Q: The target is the alpha-D-phosphohexomutase C-terminal domain-containing protein from Haloplanus rallus.

Target sequence: MWPAETLCPDGPLAACKLAELVATNGPLADLVAEIPTYPIRRQNIEVAAPEKATLIDRVASLVTERYDASSITTLDGVRIETETGWMLIRASGTQPLVRLTAEARTDDDVERLLAEAENLVATARSEE

Starting nanobody, numbered sequentially: QVQLQESGGGLVQAGGSLRLSCAASERTRSIFAMGWFRQAPGREREFLAQIYWGAGRPYYAESVKDRTTISRDNAKNTVYLEMNNLNADDTGIYFCAAALGSTTDSEEDYDYWGQGTQVTVSS

Folding the sequences together gives this model.
């Protein structure tokens, strides 16, 4: 259960290393402009603390029925890779909420992935 | 297996409105989303709108979003399509569809289809 929980959704952890790499030969602005930055969005859903684990388990079951097993990771919440990006549904460790996170190449695709994650949670809550 | 039945089609005057409904069979518990498509004579089937069944969040084709509303009634297992300000280009067969998994604007993502209901817009 080691630290898949750290979603690093912001841009470039590599940005500091990139600055060192380009110092010798080129304008940093040109190189940074070539690195794609992908939109990422988050959304919280209130869920009572004792219900969070059960909800995540039910989401995992739904996801297994709907997505290819090779695209699913369940180490810390439920992560799903798709053709357009990825989404993550995870219980907050300390707050009474479940967090949805999505990253894709376009803002429209991020909103689509967030909507799918929201739908999975809503479906899990409405099914026994 | 999901069975879908559209209703509400027919003759409509230009500038008027349509309201279609689509009832799903009692085996709808696995439905992820429902959508509406249409097919004009001699053309390919065109996506109009989708609603995520659990969350109720709608999504619309850009070409019609300003005059179109999709909604659902979970208790009746029914999805609705309303479209205003109709013109002759809106004539065609309107299809309800259900998806069991992830969807895009593409008909290939939809697993079950209704028979279709004809809508004819007269000028």
């Amino acid at each position: 259960m080691w630290p898949a929980e750290t979603l690093c959704p912001d841009g470039p952890l590599a940005a500091c290393k990139l600055a060192e790499l380009v110092a010798t030969n080129g304008p940093l602005a040109d190189l940074v402009a070539e690195i794609p930055t992908y939109p990422i969005r988050r959304q919280n859903i209130e869920v009572a603390a004792p219900e969070k684990a059960t909800l995540i388990d039910r989401v995992a079951s739904l996801v297994t029925e709907r997505y290819d097993a090779s695209s699913i990771t369940t180490l810390d919440g439920v992560r799903i890779e798709t053709e357009t990006g990825w989404m993550l549904i995870r219980a907050s460790g300390t707050q009474p909420l479940v967090r949805l996170t999505a990253e894709a190449r376009t803002d429209d695709d991020v909103e689509r992935l967030l909507a799918e994650a929201e739908n999975l949670v809503a479906t899990a809550r409405s099914e026994e | 297996q999901v069975q879908l039945q559209e209703s509400g089609g027919g003759l409509v005057q230009a500038g008027g409105s349509l309201r279609l409904s689509c009832a799903a069979s009692e085996r709808t518990r696995s439905i992820f989303a429902m959508g509406w498509f249409r097919q004009a004579p001699g053309r390919e089937r065109e996506f109009l709108a989708q609603i995520y069944w659990g969350a109720g969040r709608p999504y619309y084709a850009e070409s019609v979003k300003d005059r179109t509303t999709i909604s659902r009634d979970n208790a009746k297992n029914t999805v609705y399509l309303e479209m205003n300000n109709l013109n002759a280009d809106d004539t065609g067969i309107y299809f309800c569809a259900a998806a069991l998994g992830s969807t895009t604007d593409s008909e290939e993502d939809y697993d079950y289809w209704g028979q279709g209901t004809q809508v004819t817009v007269s000028s």

A: All structures and outcomes here are computed, with each design judged at its predicted interface rather than measured.

Q: What happens with Y52F and T103D?

A: Predicted affinity falls sharply. The binder's Tyr52, in CDR2, lies against the target's Ala115, Glu116 and Asn119, while Thr103 in CDR3 has a backbone hydrogen bond to Glu116. The variant yields no reliable complex. Asp103 may be repelled by Glu116, but losing the tyrosine hydroxyl could also matter.

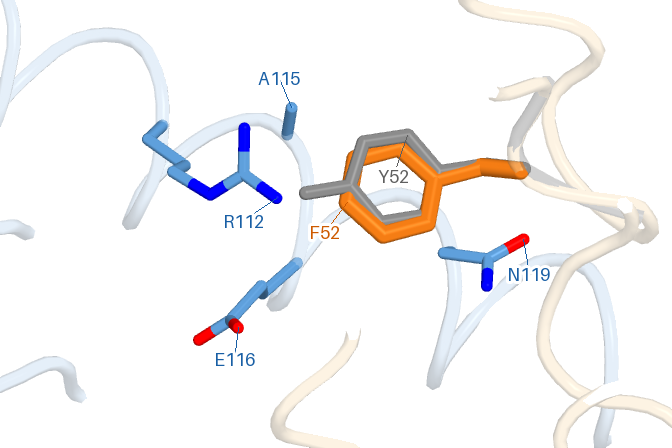
Y52F beside target Arg112, Ala115, Glu116 and Asn119, with the old side chain gray, the new one orange and target residues blue. Only one of the repeated predictions is pictured each time, with dashes for its possible hydrogen bonds; the text goes by what most predictions agree on, which may be fewer bonds.

Q: How about I31Y with Y59P?

A: The pair scores far below the starting design, with no dependable binding mode. Ile31 in CDR1 has no lasting contact, whereas Tyr59 in CDR2 rests on the target's Arg112. Proline might distort the binder's backbone, or the bulkier Tyr31 might disturb its loop.

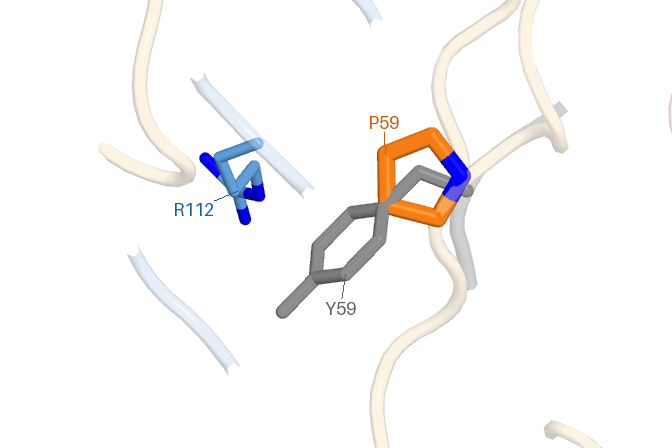
Y59P near target Arg112, overlaid on the earlier pose.

Q: What do R57S and Y59W do?

A: They are computed to be strongly unfavorable, leaving the binder's placement uncertain. Its Arg57, in CDR2, touches the target's Ala115 and forms a salt bridge with Glu118, which serine cannot replace. Tryptophan also brings extra bulk near Arg112, so either mutation could be responsible.

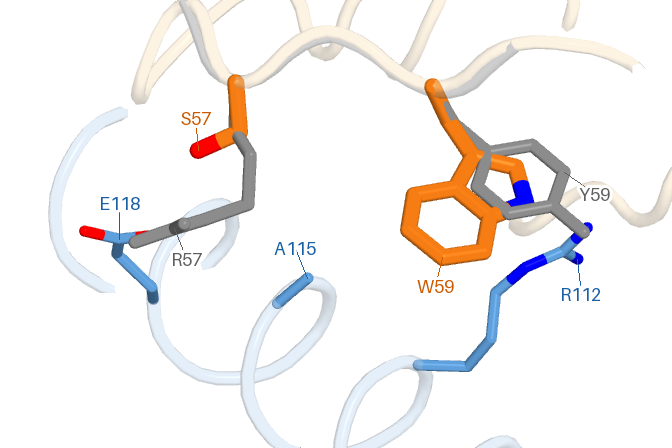
R57S and Y59W with target Arg112, Ala115 and Glu118, overlaid on the earlier pose.

Q: And Y52I with W53L?

A: This variant underperforms badly in silico and has no convincing docked arrangement. Both CDR2 aromatics become aliphatic. Isoleucine may cover the target's Ala115, Glu116 and Asn119 less well than a flat ring. Trp53 only grazes Asn119, though it could support the loop's shape.

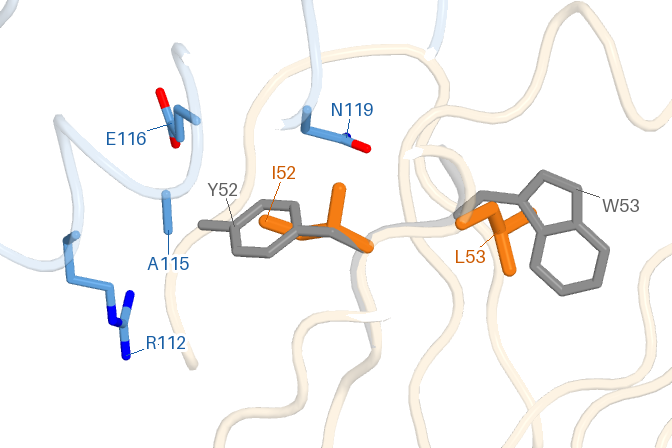
Y52I and W53L with target Arg112, Ala115, Glu116 and Asn119, overlaid on the earlier pose.

Q: What about G54A and A55S?

A: They are predicted to boost binding, and both enter the running best. These CDR2 positions keep their backbone hydrogen bonds to the target's Asn119, and Ser55 sits against Glu118 and Asn119 as alanine did. Ala54 adds contact with Ala122 and Thr123. Its methyl plausibly fills a small space on that helix, though the mutations are not tested separately.

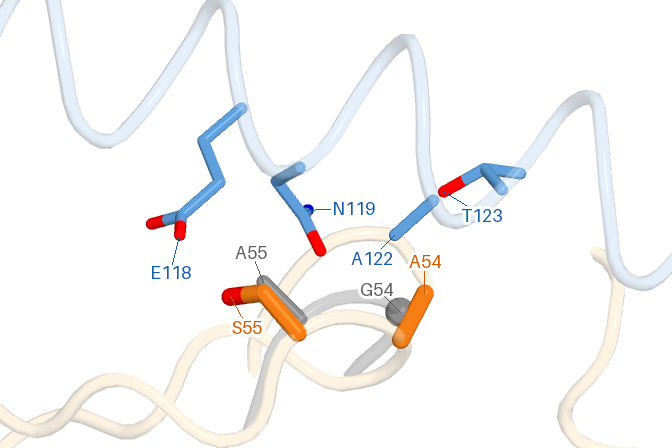
G54A and A55S beside target Glu118, Asn119, Ala122 and Thr123.

Q: How do A54R and S102A fare?

A: They score far below the running best, and no trustworthy complex emerges. Arginine may be too long for the spot Ala54 occupies by the target's Ala122 and Thr123. In CDR3, Ser102 touches the target's Tyr67 and hydrogen-bonds to Glu116, and alanine lacks its hydroxyl.

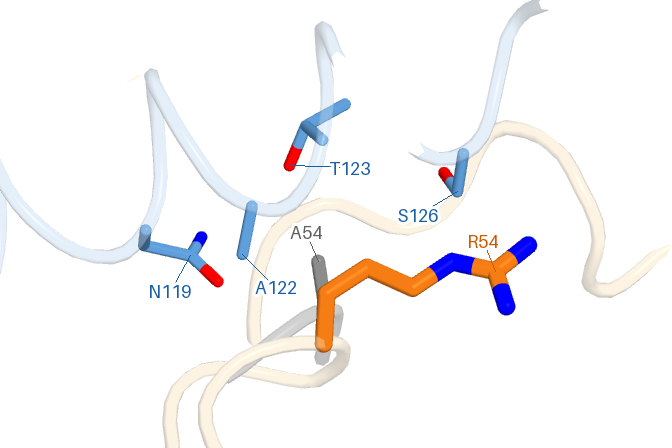
A54R beside target Asn119, Ala122, Thr123 and Ser126.

Q: What does L100D do?

A: Predicted affinity rises, and Asp100 joins the running best. This CDR3 position makes a backbone hydrogen bond to the target's Arg66 both before and after. The binder's Arg29 now also lies near Arg66, pairing like charges. An acid may suit these positive surroundings better than leucine, although no new salt bridge to the target appears.

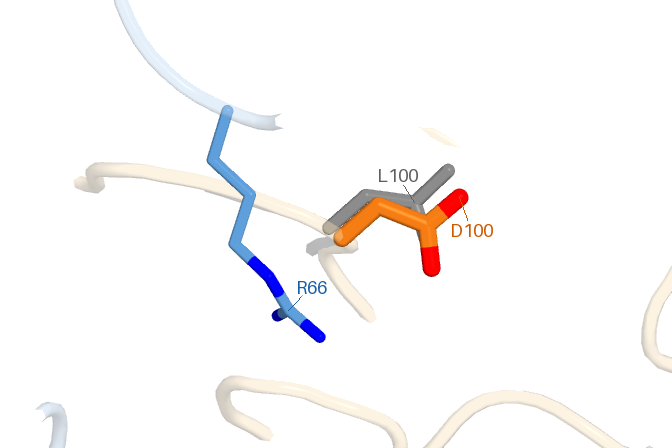
L100D beside target Arg66.

Q: What comes of F32Q with Y52S?

A: They are predicted to diminish binding greatly, and the binder finds no clear position. Its Phe32, in CDR1, lies against the target's Glu116, Asn119 and Leu120, with a backbone hydrogen bond to Asn119. Tyr52 covers the adjoining surface. Replacing both rings with polar groups probably strips away central packing.

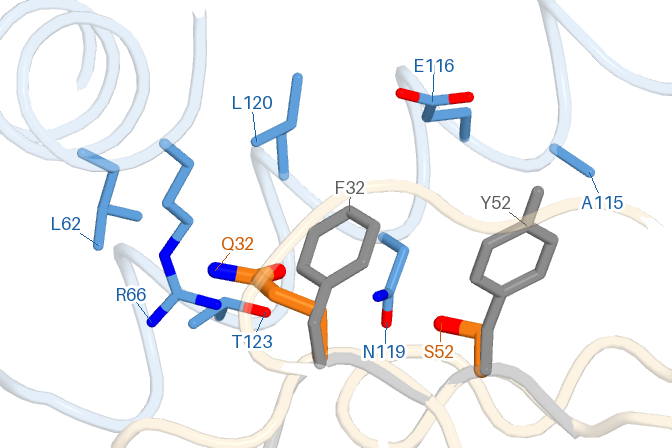
F32Q and Y52S with target residues including Ala115, Glu116, Asn119 and Leu120, overlaid on the earlier pose.

Q: And Y52D with Y59F?

A: The pair is computed to be highly unfavorable, with no reliable complex. Asp52 trades the binder's ring for a negative charge near the target's Glu116, a likely mismatch. Phe59 retains a ring that could meet Arg112, so it looks milder, but its effect is not isolated.

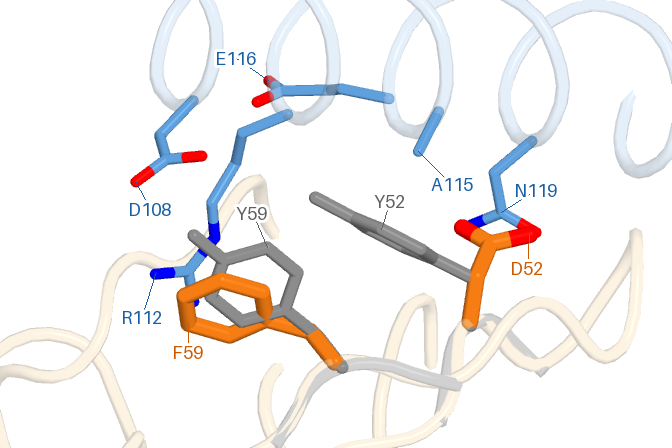
Y52D and Y59F with target residues including Arg112, Ala115, Glu116 and Asn119, overlaid on the earlier pose.

Q: What about R29N and F32M in CDR1?

A: Predicted affinity falls steeply. Asn29 removes the positive charge near the target's Arg66 and only brushes Arg66 and Glu127. Met32 keeps the backbone bond to Asn119 and the contact with Leu120, but packs against Arg66 and Thr123 instead of Glu116 and Asn119. A flexible chain may fit this site less well than a ring.

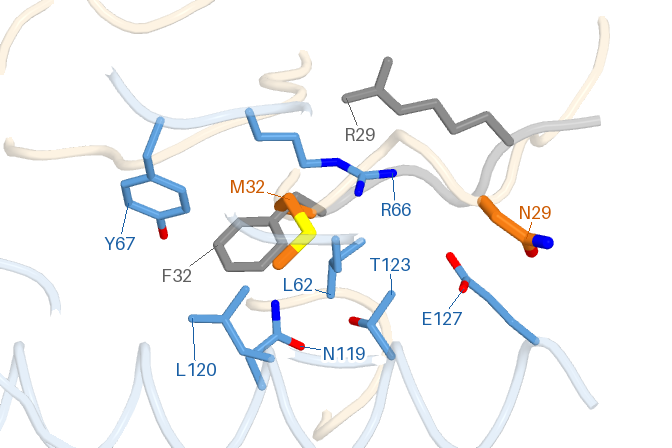
R29N and F32M with target residues including Arg66, Asn119, Leu120, Thr123 and Glu127.

Q: What does S102G change?

A: It scores about level with the running best and is not carried forward. The binder gives up Ser102's packing on the target's Tyr67 and its hydrogen bond to Glu116, while glycine gains a backbone hydrogen bond to Tyr67. The exchange may roughly balance.

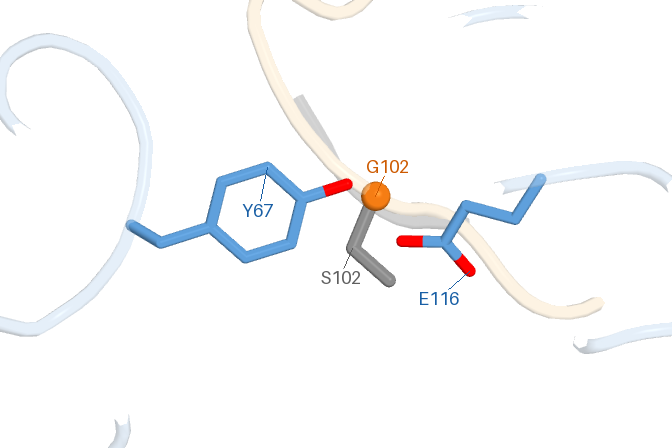
S102G beside target Tyr67 and Glu116.

Q: How about F32E and G101E?

A: They underperform severely in silico, with no settled binding mode. Glu32 puts a charge where the binder's ring meets the target's nonpolar Leu120 and acidic Glu116. Gly101 in CDR3 scarcely reaches Arg66, and a side chain there might crowd the loop.

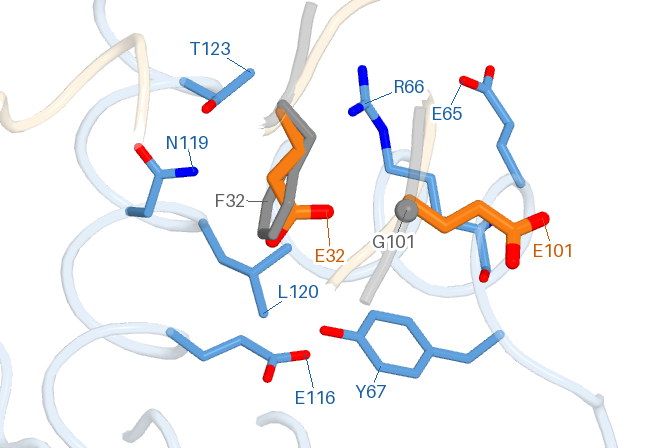
F32E and G101E with target residues including Arg66, Glu116, Asn119 and Leu120, overlaid on the earlier pose.

Q: What does R29N do alone?

A: It scores below the running best. Asn29 replaces the like-charge pairing with a backbone hydrogen bond to the target's Arg66, which sounds helpful, so the contacts do not explain the loss. The steeper drop when F32M accompanies it suggests that replacing Phe32 carries its own cost.

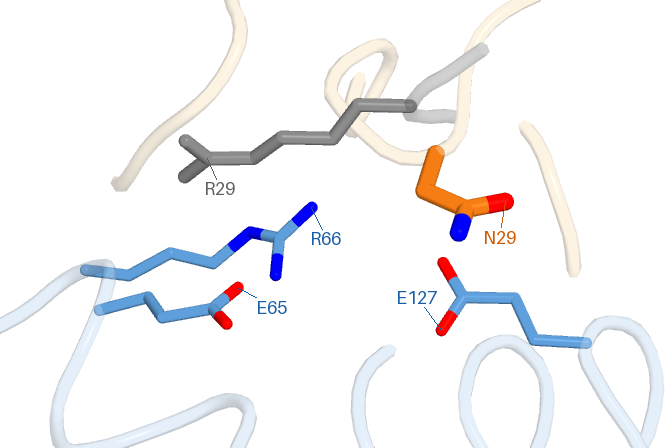
R29N near target Glu65, Arg66 and Glu127.

Q: And R29Y with W53P?

A: They are predicted to diminish binding heavily, and no credible complex forms. The binder again loses its arginine near the target's Arg66. Proline replaces a tryptophan that hardly meets Asn119, but it could bend the neighboring CDR2 backbone that bonds to that residue.

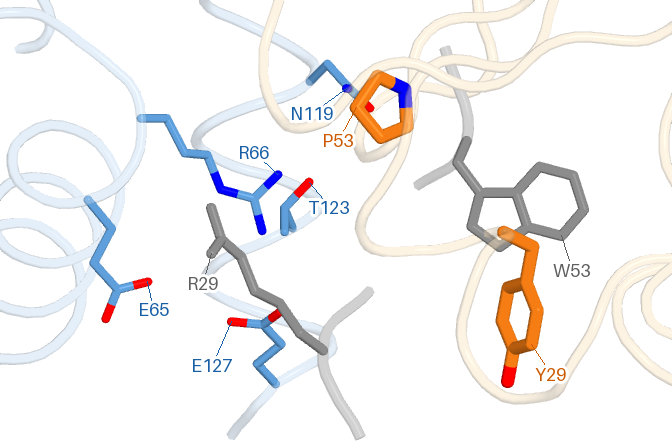
R29Y and W53P with target residues including Arg66, Asn119 and Glu127, overlaid on the earlier pose.

Q: What happens with A54L?

A: This mutation is computed to be very unfavorable by itself, leaving the docking uncertain. The binder's Ala54 fits against the target's Ala122 and Thr123 while its backbone bonds to Asn119. Together with the step containing Arg54, this suggests room for a methyl group and little more.

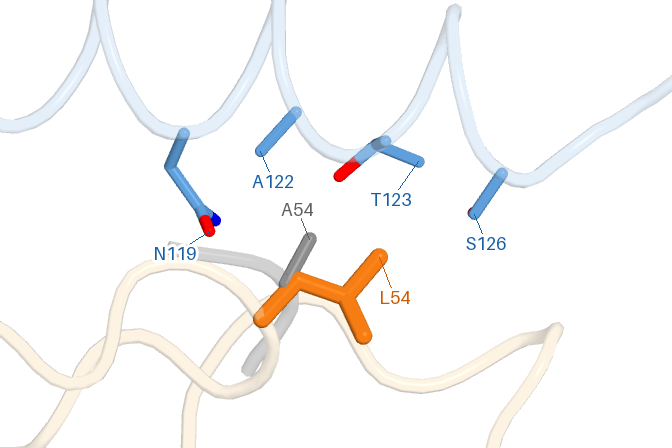
A54L beside target Asn119, Ala122, Thr123 and Ser126.

Q: What about Y59V and D109S?

A: The pair outperforms the running best in silico, and both mutations are kept. Val59 still rests on the target's Arg112, and CDR3 position 109 has no persistent contact either way. The binder's Thr103 gains backbone and side-chain hydrogen bonding to Arg112. The smaller valine may let that arginine shift, or Ser109 may alter the loop; this step cannot separate them.

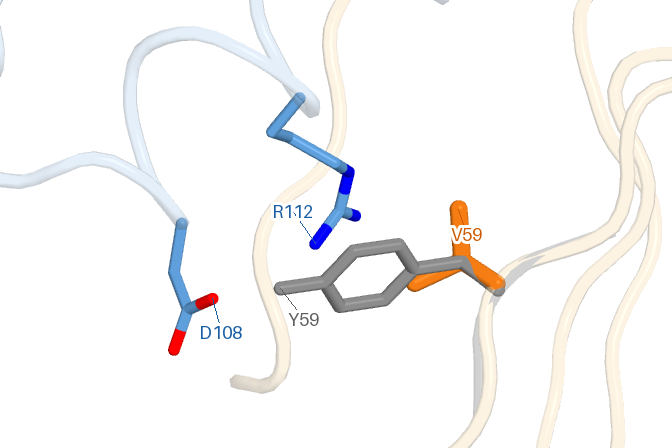
Y59V near target Asp108 and Arg112.

Q: Which design comes out best overall?

A: The one carrying G54A, A55S, Y59V, L100D and D109S. It scores far above the start, with a confidently predicted interface.

Its sequence: QVQLQESGGGLVQAGGSLRLSCAASERTRSIFAMGWFRQAPGREREFLAQIYWASGRPVYAESVKDRTTISRDNAKNTVYLEMNNLNADDTGIYFCAAADGSTTDSEESYDYWGQGTQVTVSS

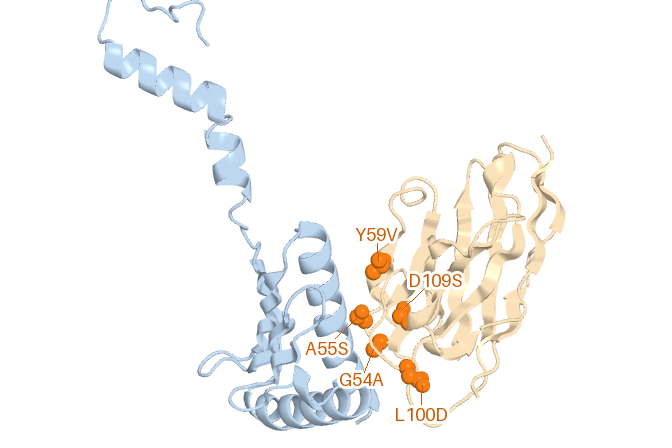
The whole final complex, with the target pale blue, the binder pale orange and side chains that differ from the start as orange spheres.

Q: What does this target want from a binder?

A: The predictions favor close coverage of the target helix running from Arg112 to Thr123. The binder's aromatic Phe32 and Tyr52 pack around Glu116 and Asn119, while the backbone at 32, 54 and 55 hydrogen-bonds to Asn119. Position 54 suits alanine, with serine beside it at 55.

Charges are matched by the binder's Arg57 at the target's Glu118 and its Asp105 at Arg112. That arginine also takes hydrogen bonds from the binder's Tyr52 and Thr103 and packs against the compact Val59. By the target's Arg66, the predictions favor Asp100 over leucine and Arg29 over asparagine. Binder position 102 accepts serine or glycine.

They argue against bulk at binder position 54. They also caution against replacing the rings at 32 and 52, adding acids near the target's Glu116, removing Arg57 or putting proline in CDR2, although that evidence comes from paired mutations.